Client: The target is the SAV-6107-like HEPN domain-containing protein from Corynebacterium.

Target sequence: MATPIVSSTVSSLRPRVPNSVRLFRSGVDNYEAAQQALLDDKLLDALEYGYRAALRLAGARVADSPVAKRRRLPRSAWDQLRLVDQRGADYADLFEAFSRVRQRALNGLDRHISPARVGTLMRLVESFLDDVDEQLHPTSTAA

Starting minibinder: MSEAEKYLANLYAIVESYKKKAFGYLEKVDAIWDKPGLKEKLKEYYKTTLFYFDKYLKYLKKYFRAWDEYLASQ

Predicted structure:
Amino acid sequence: MATPIVSSTVSSLRPRVPNSVRLFRSGVDNYEAAQQALLDDKLLDALEYGYRAALRLAGARVADSPVAKRRRLPRSAWDQLRLVDQRGADYADLFEAFSRVRQRALNGLDRHISPARVGTLMRLVESFLDDVDEQLHPTSTAA
Amino acid sequence: MSEAEKYLANLYAIVESYKKKAFGYLEKVDAIWDKPGLKEKLKEYYKTTLFYFDKYLKYLKKYFRAWDEYLASQ
Repeated sequence: MATPIVSSTVSSLRPRVPNSVRLFRSGVDNYEAAQQALLDDKLLDALEYGYRAALRLAGARVADSPVAKRRRLPRSAWDQLRLVDQRGADYADLFEAFSRVRQRALNGLDRHISPARVGTLMRLVESFLDDVDEQLHPTSTAA
Repeated sequence: MSEAEKYLANLYAIVESYKKKAFGYLEKVDAIWDKPGLKEKLKEYYKTTLFYFDKYLKYLKKYFRAWDEYLASQ
């Protein structure tokens, strides 16, 4: 593959970091913020950071897939993720269910948000993070 | 249906069974978590929720790996 980097010379392109990698790093940062919020006993912050982490990870997976190159994409990050593969669709269904939990928290119904719901979200995010990491960075034996 | 496809279907049935149990117990936690006098039951339901949710995720990842191996063999 001796193709010149013609596409990288377009002035609007990011020079060194693929969009998928940037989004993955943002996902990790939000996941770590959610973990810190849990240590600080701030359930609503942990919920918000955890959900943001999931959105960033979904974006990373989509950006690393042919779906990102389509001319028409669904508005929903979860619908975009569903187009990637069955694994993406399963995670999208799970995370979309937490969208309603997040909306209730934003509307001031936080006394109905149990630590167990935040705990299951964090476990789900960790699982998804590991999967996206593997998909973006196949084990070092790839090549 | 091939043996590999039967294995995948059975594995996903296990995944769905744990998912149903995990979210079922999560609903039980949500129903009592803010009520006084139920701390022992809350602790039990919370522990059970996380146990089944961890099982669910374990088998879901196993299903994903089995699916990858199946596709590679096609």

Consultant: All structures and binding outcomes here are computed predictions, and none has been checked by experiment.

Client: The first trial changes the binder's Asp68 to Lys. What happens?

Consultant: Predicted affinity decreases. Asp68, on the binder's second helix, forms a salt bridge with target Arg87. Lysine would put a positive charge beside that arginine, probably turning attraction into repulsion, though the variant has no reliable bound arrangement to confirm this. The starting design stays.

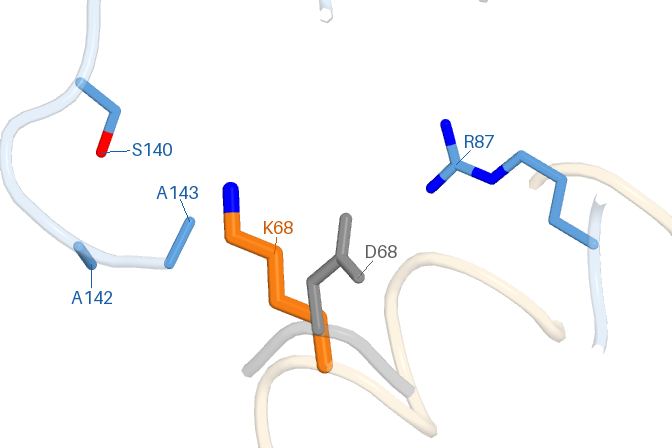
Binder Asp68 to Lys, with the old side chain in gray, the new one in orange and target residues, including Arg87, in blue. In every panel, a dashed line is a polar contact in that particular model; a bond that most other predictions lack is treated as absent in the text.

Client: What about Leu57 to Asp, on the same helix?

Consultant: Predicted affinity is far lower, and the mutation is dropped. Leu57 rests against target Arg123 and Ser127, whereas the aspartate variant cannot be placed with confidence. A short, charged side chain is probably a poor substitute for leucine along the hydrocarbon part of the arginine.

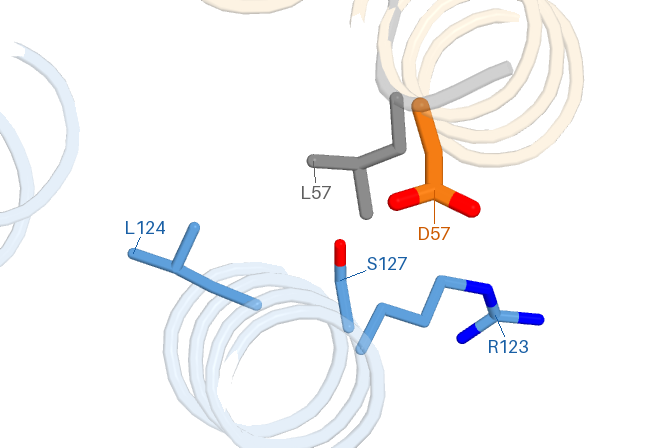
Leu57 to Asp, overlaid on the earlier pose, with target Arg123, Leu124 and Ser127.

Client: And Trp33 to Asp together with Tyr46 to Leu?

Consultant: The pair is computed to be unfavorable and is not kept. Trp33, in the binder's loop, covers target Arg111, Ile113, Ser114 and Pro115 and hydrogen bonds to the Arg111 backbone. Tyr46, on the second helix, touches target Ala116. Losing aromatic surface may be the cost, but the new pose is uncertain and neither mutation is isolated.

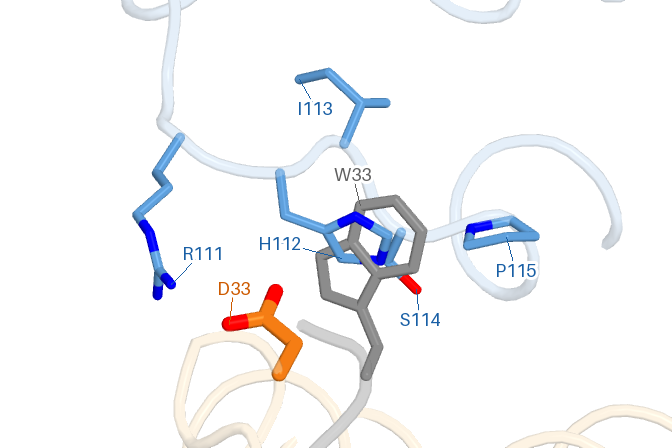
Trp33 to Asp beside target residues Arg111 through Pro115.

Client: How does Phe64 to His fare?

Consultant: Predicted affinity increases greatly. Like phenylalanine, histidine at this second-helix position lies against target Arg87 and Tyr91, but it also hydrogen bonds to target Asp90. A ring with polar nitrogens seems to suit this partly charged patch. Binder Leu26, Leu60 and Trp67 also gain contacts with target Thr120, Asp90 and Gln86, respectively. This becomes the best design so far.

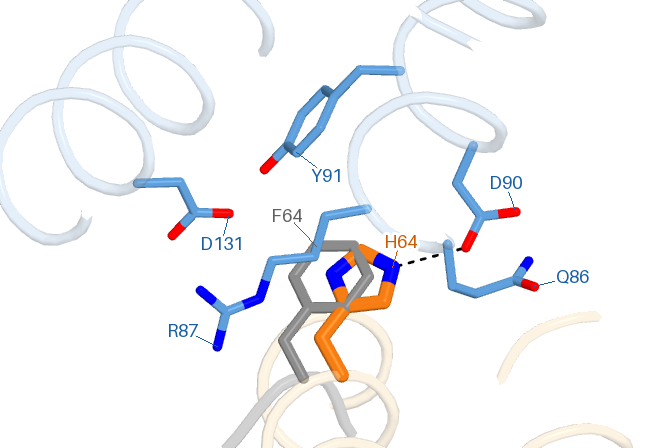
Phe64 to His with target Gln86, Arg87, Asp90 and Tyr91.

Client: Building on that, what do Phe53 to Val and Asp68 to Leu do?

Consultant: They lower predicted affinity, so both are discarded. Phe53, on the second helix, spans target Thr120, Arg123 and Leu124, while valine reaches only Arg123. Leu68 merely grazes target Arg87 and cannot form the salt bridge. Either loss could matter, despite a new contact between binder Phe23 and target Phe98.

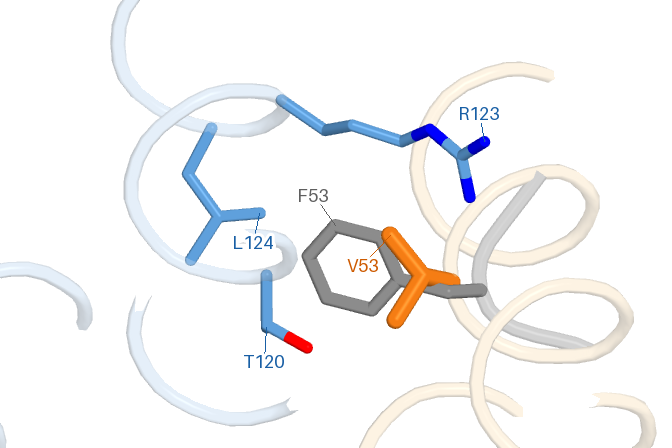
Phe53 to Val with target Thr120, Arg123 and Leu124.

Client: What comes of Tyr45 to Leu?

Consultant: Predicted affinity is about the same. Neither side chain at this second-helix position holds a steady contact with the target, which probably explains the indifference. Binder Phe53 loses touch with target Arg123 at no evident cost. Tyr45 is retained.

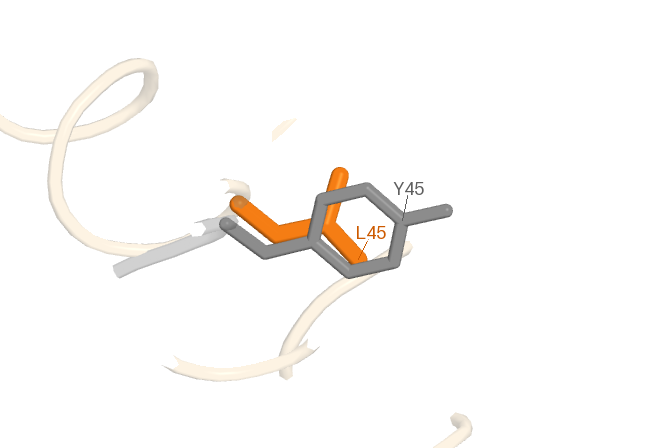
Tyr45 to Leu, with no target residue near enough to draw.

Client: And Leu26 to Asn, on the first helix?

Consultant: That is computed to be strongly unfavorable. Leu26 nestles against target Ala116, Arg117 and Thr120, but asparagine only brushes Ala97 and Arg117, and the binder shifts. Its Asp30 loses a hydrogen bond to target Ser114, and its Trp33 leaves Ser114 and Pro115. New contacts, including a salt bridge from binder Lys19 to target Asp93, do not compensate. Leucine, which stays, appears to help seat this end of the binder.

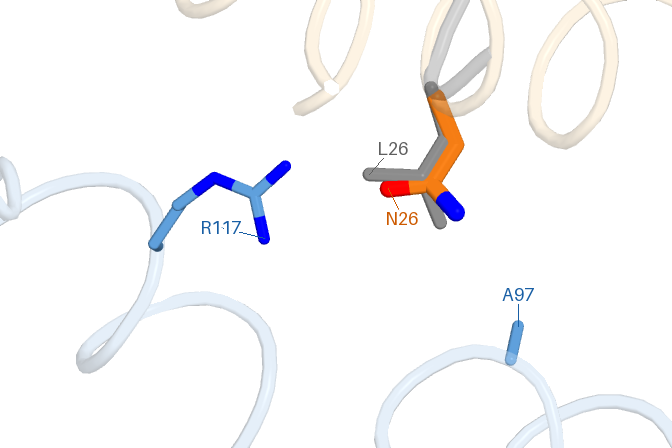
Leu26 to Asn with target Ala97 and Arg117, the old binder overlaid on the new pose.

Client: What is the result of Leu50 to Phe?

Consultant: Predicted affinity is much higher. From the second helix, leucine reaches only target Arg123, whereas phenylalanine also covers Ala116, Gly119 and Thr120. Those small residues probably leave a shallow hollow on the target helix that a broad, flat ring can fill. Phe50 joins His64 in the best design so far.

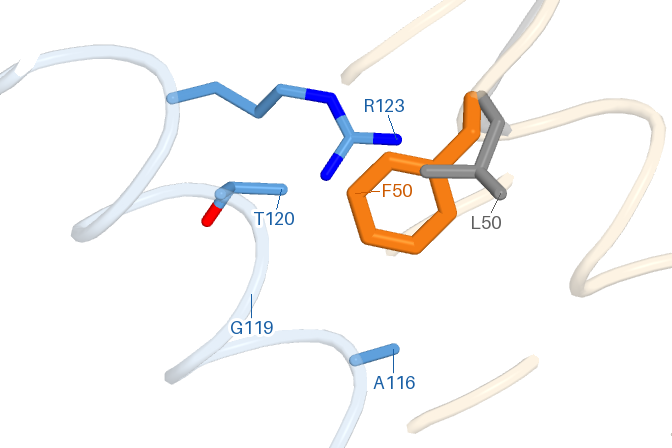
Leu50 to Phe with target Ala116, Gly119, Thr120 and Arg123.

Client: How about Thr48 to Lys?

Consultant: Predicted affinity is essentially unchanged. Although close to Phe50 along the binder's helix, neither threonine nor lysine engages the target consistently, so the added charge has no apparent partner there. The mutation is not carried forward.

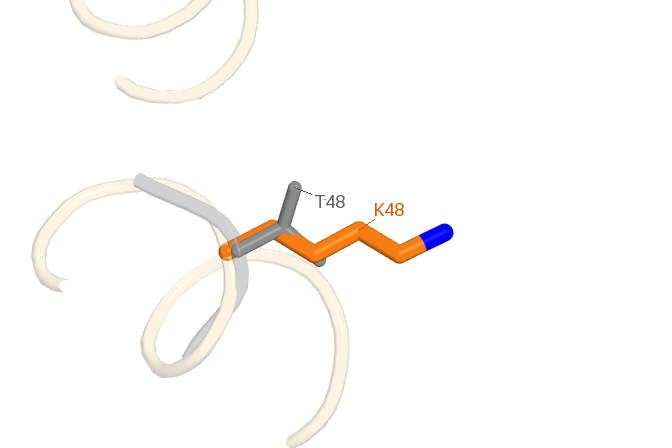
Thr48 to Lys, with no target residue within drawing range.

Client: What happens with Val29 to Glu plus Lys61 to Tyr?

Consultant: Predicted affinity decreases sharply, and neither is kept. Val29, on the first helix, touches target Ala116, and Lys61, on the second, forms a salt bridge with target Asp131. The pair puts a charge at a nonpolar contact and removes one from an ion pair. With no dependable pose for the variant and no separate trials, the blame cannot be divided.

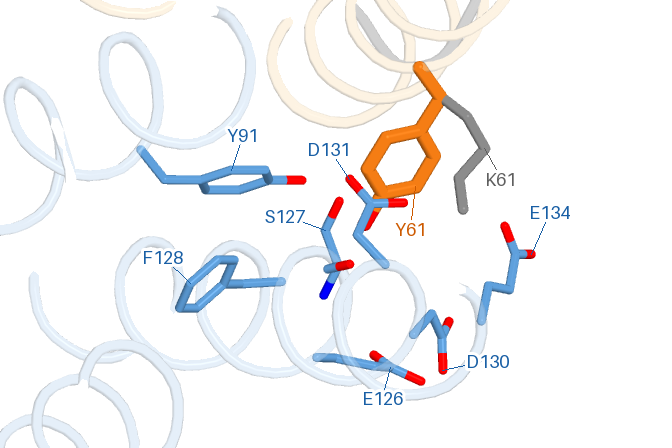
Lys61 to Tyr, overlaid on the earlier pose, with target residues including Ser127, Asp130 and Asp131.

Client: What does Leu57 to Glu give?

Consultant: A far lower predicted affinity. In the best design so far, Leu57 leans on target Arg123. Glutamate forms a salt bridge with that arginine, touches Leu124 and hydrogen bonds to Ser127. However, binder Val29 loses target Ala116, and binder Phe50 loses target Gly119 and Thr120. Those losses, and the cost of pulling water away from a carboxylate, may outweigh the new polar bonds. Leucine outranks both acids and stays.

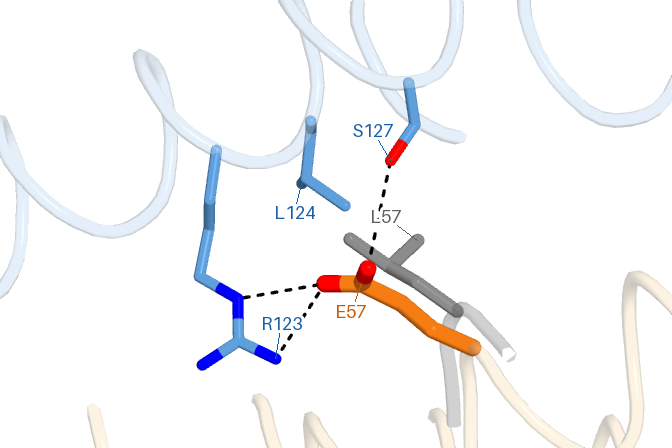
Leu57 to Glu with target Arg123, Leu124 and Ser127.

Client: And Trp33 to Gln?

Consultant: It is computed to be highly unfavorable. At this stage the tryptophan lies across target His112, Ile113, Ser114 and Pro115, and glutamine keeps only Ser114. This stretch seems to need a broad ring, which also fits the earlier trial that included aspartate here. Trp33 remains.

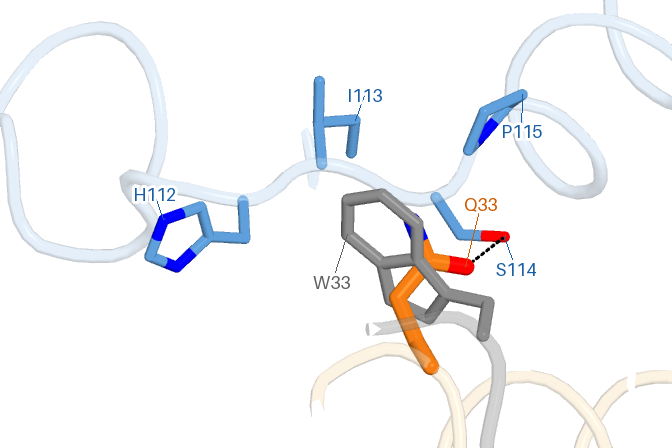
Trp33 to Gln with target His112, Ile113, Ser114 and Pro115.

Client: How does Leu26 to Tyr compare?

Consultant: Predicted affinity is much lower, so leucine stays. Tyrosine meets the same target residues, Ala116, Arg117 and Thr120, and binder Tyr46 even gains a contact with target Pro115. The contacts do not explain the result. Taken with asparagine, it suggests that both leucine's size and its nonpolar character matter.

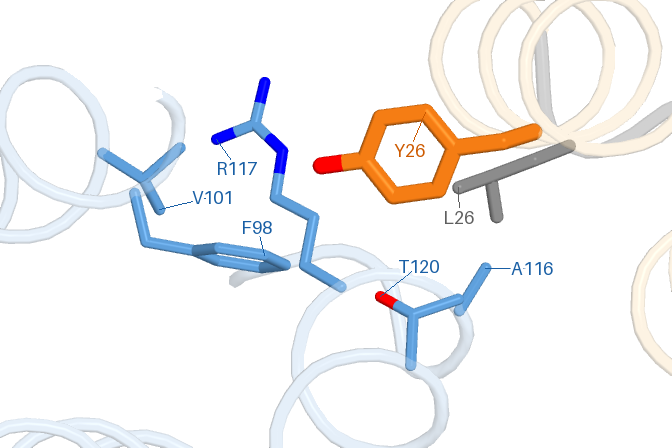
Leu26 to Tyr with target Phe98, Val101, Ala116, Arg117 and Thr120.

Client: What about Tyr12 to Arg with Tyr56 to Met?

Consultant: Predicted affinity increases. Tyr12, on the first helix, has no steady partner, but arginine forms a salt bridge with target Asp90. On the second helix, Met56 keeps tyrosine's contact with target Leu94. Binder Lys19 now also reaches Leu94, and binder Phe23 adds target Ala97 and Phe98. Meanwhile, binder Phe53 loses target Arg123, and binder Lys61 loses its bridge to target Asp131. The new ion pair or a closer fit around flexible methionine could be responsible. Both mutations enter the best design so far.

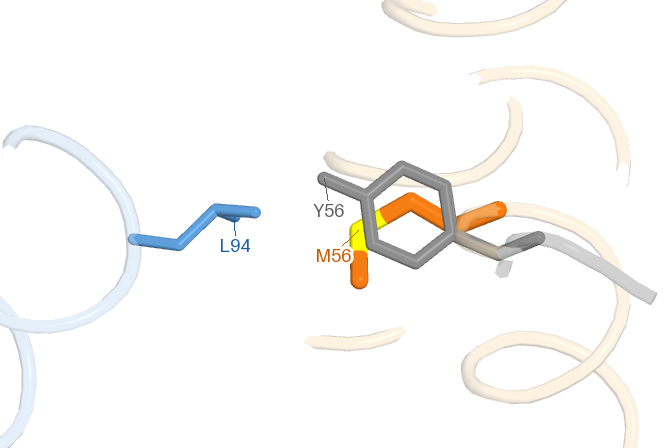
Tyr56 to Met beside target Leu94.

Client: And Arg65 to Trp with Asp68 to Glu?

Consultant: Predicted affinity holds roughly level. Position 65, on the second helix, only skims target Arg87 with either side chain, and tryptophan also skims Glu134. Glu68 preserves the salt bridge to Arg87, although it comes near the like charge of target Asp85. Keeping that bridge may be why the pair is tolerated. Neither mutation is adopted.

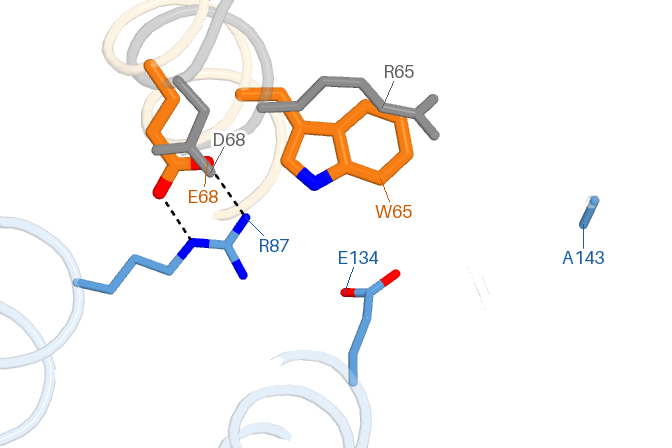
Arg65 to Trp and Asp68 to Glu with target Arg87, Glu134 and Ala143.

Client: What does Leu60 to Glu do?

Consultant: The mutation is computed to be unfavorable and is set aside. Leu60, on the second helix, sits against target Asp90, so glutamate brings two negative charges together, and they probably repel. Binder His64 also loses target Tyr91, although binder Phe53 regains target Arg123.

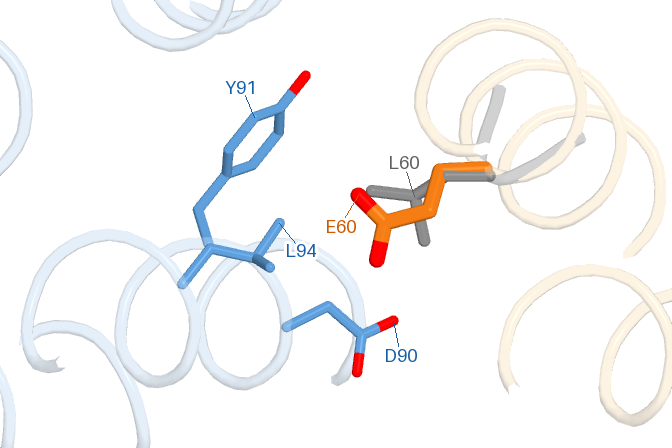
Leu60 to Glu with target Asp90, Tyr91 and Leu94.

Client: How does Asp54 to Gly turn out?

Consultant: There is little change in predicted affinity. Asp54, on the second helix, lies against target Arg123 and forms a salt bridge with it, while glycine hardly reaches it. That bridge apparently contributes little, perhaps because water competes for both charges. Asp54 stays.

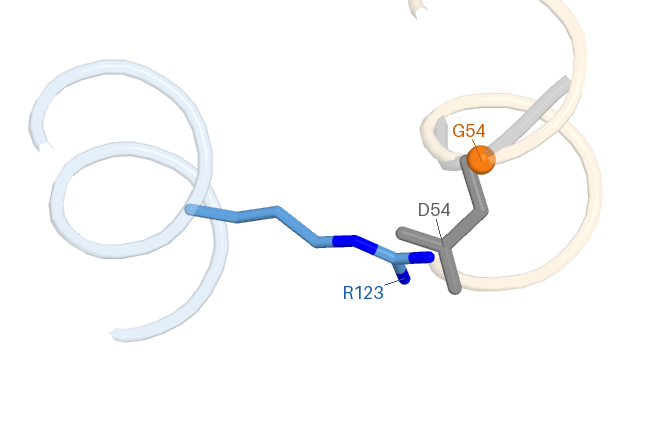
Asp54 to Gly beside target Arg123.

Client: And Phe23 to Lys combined with Leu57 to Tyr?

Consultant: Predicted affinity decreases steeply, and the pair is rejected. Phe23, on the first helix, covers a hydrophobic patch of target Leu94, Ala97 and Phe98, while Leu57 fits against target Arg123, Leu124 and Ser127. Lysine may bury a charge and tyrosine may crowd its site, but the variant's placement is too uncertain to tell, and the two effects are not separated.

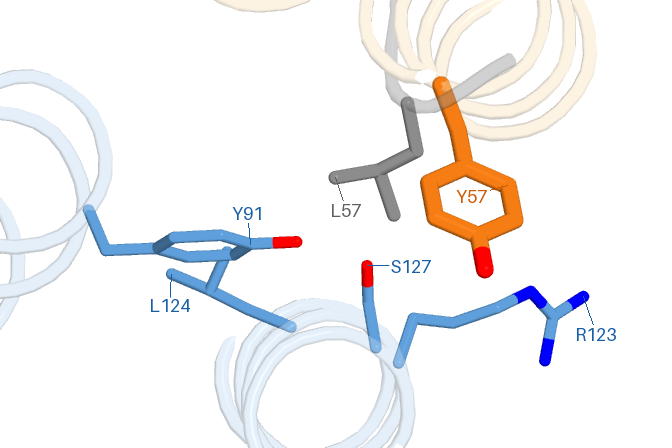
Leu57 to Tyr, overlaid on the earlier pose, with target Tyr91, Arg123, Leu124 and Ser127.

Client: Which design ranks highest overall?

Consultant: The one carrying Tyr12 to Arg, Leu50 to Phe, Tyr56 to Met and Phe64 to His. Its predicted affinity is far higher than the starting design's, and its interface is modelled with confidence.

Final sequence: MSEAEKYLANLRAIVESYKKKAFGYLEKVDAIWDKPGLKEKLKEYYKTTFFYFDKMLKYLKKYHRAWDEYLASQ

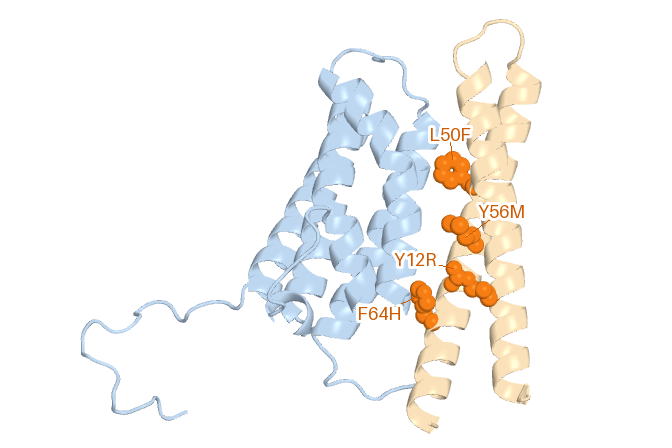
The whole final complex, with the target in pale blue, the binder in pale orange and side chains that differ from the start as orange spheres.

Client: So what does this target want from a binder?

Consultant: The predictions favor well-fitted nonpolar side chains along the target's stretch from His112 to Ser127. On the binder, that means tryptophan at 33 across the target loop, leucine at 26 against Ala116, Arg117 and Thr120, phenylalanine at 50 over Gly119 and its neighbors, and leucine at 57 beside Arg123. Binder Phe23, Val29, Tyr46 and Phe53 extend the packing, though their importance is inferred only from paired mutations.

Around target Arg87 and Asp90, the predictions favor polar complementarity: histidine at binder position 64, offering both a ring and a hydrogen bond, and an acid at 68. Arginine at 12, facing target Asp90, and methionine at 56, against target Leu94, are favored as a pair. Binder positions 45, 48, 54 and 65 tolerate the substitutions tried.

The predictions argue against like charges facing each other, as with lysine at 68 or glutamate at 60, against a smaller polar residue at 33, and against either a polar amide or a bulky ring at 26. They also disfavor an acid at 57, even one that forms a salt bridge, and prefer the nonpolar packing of leucine there.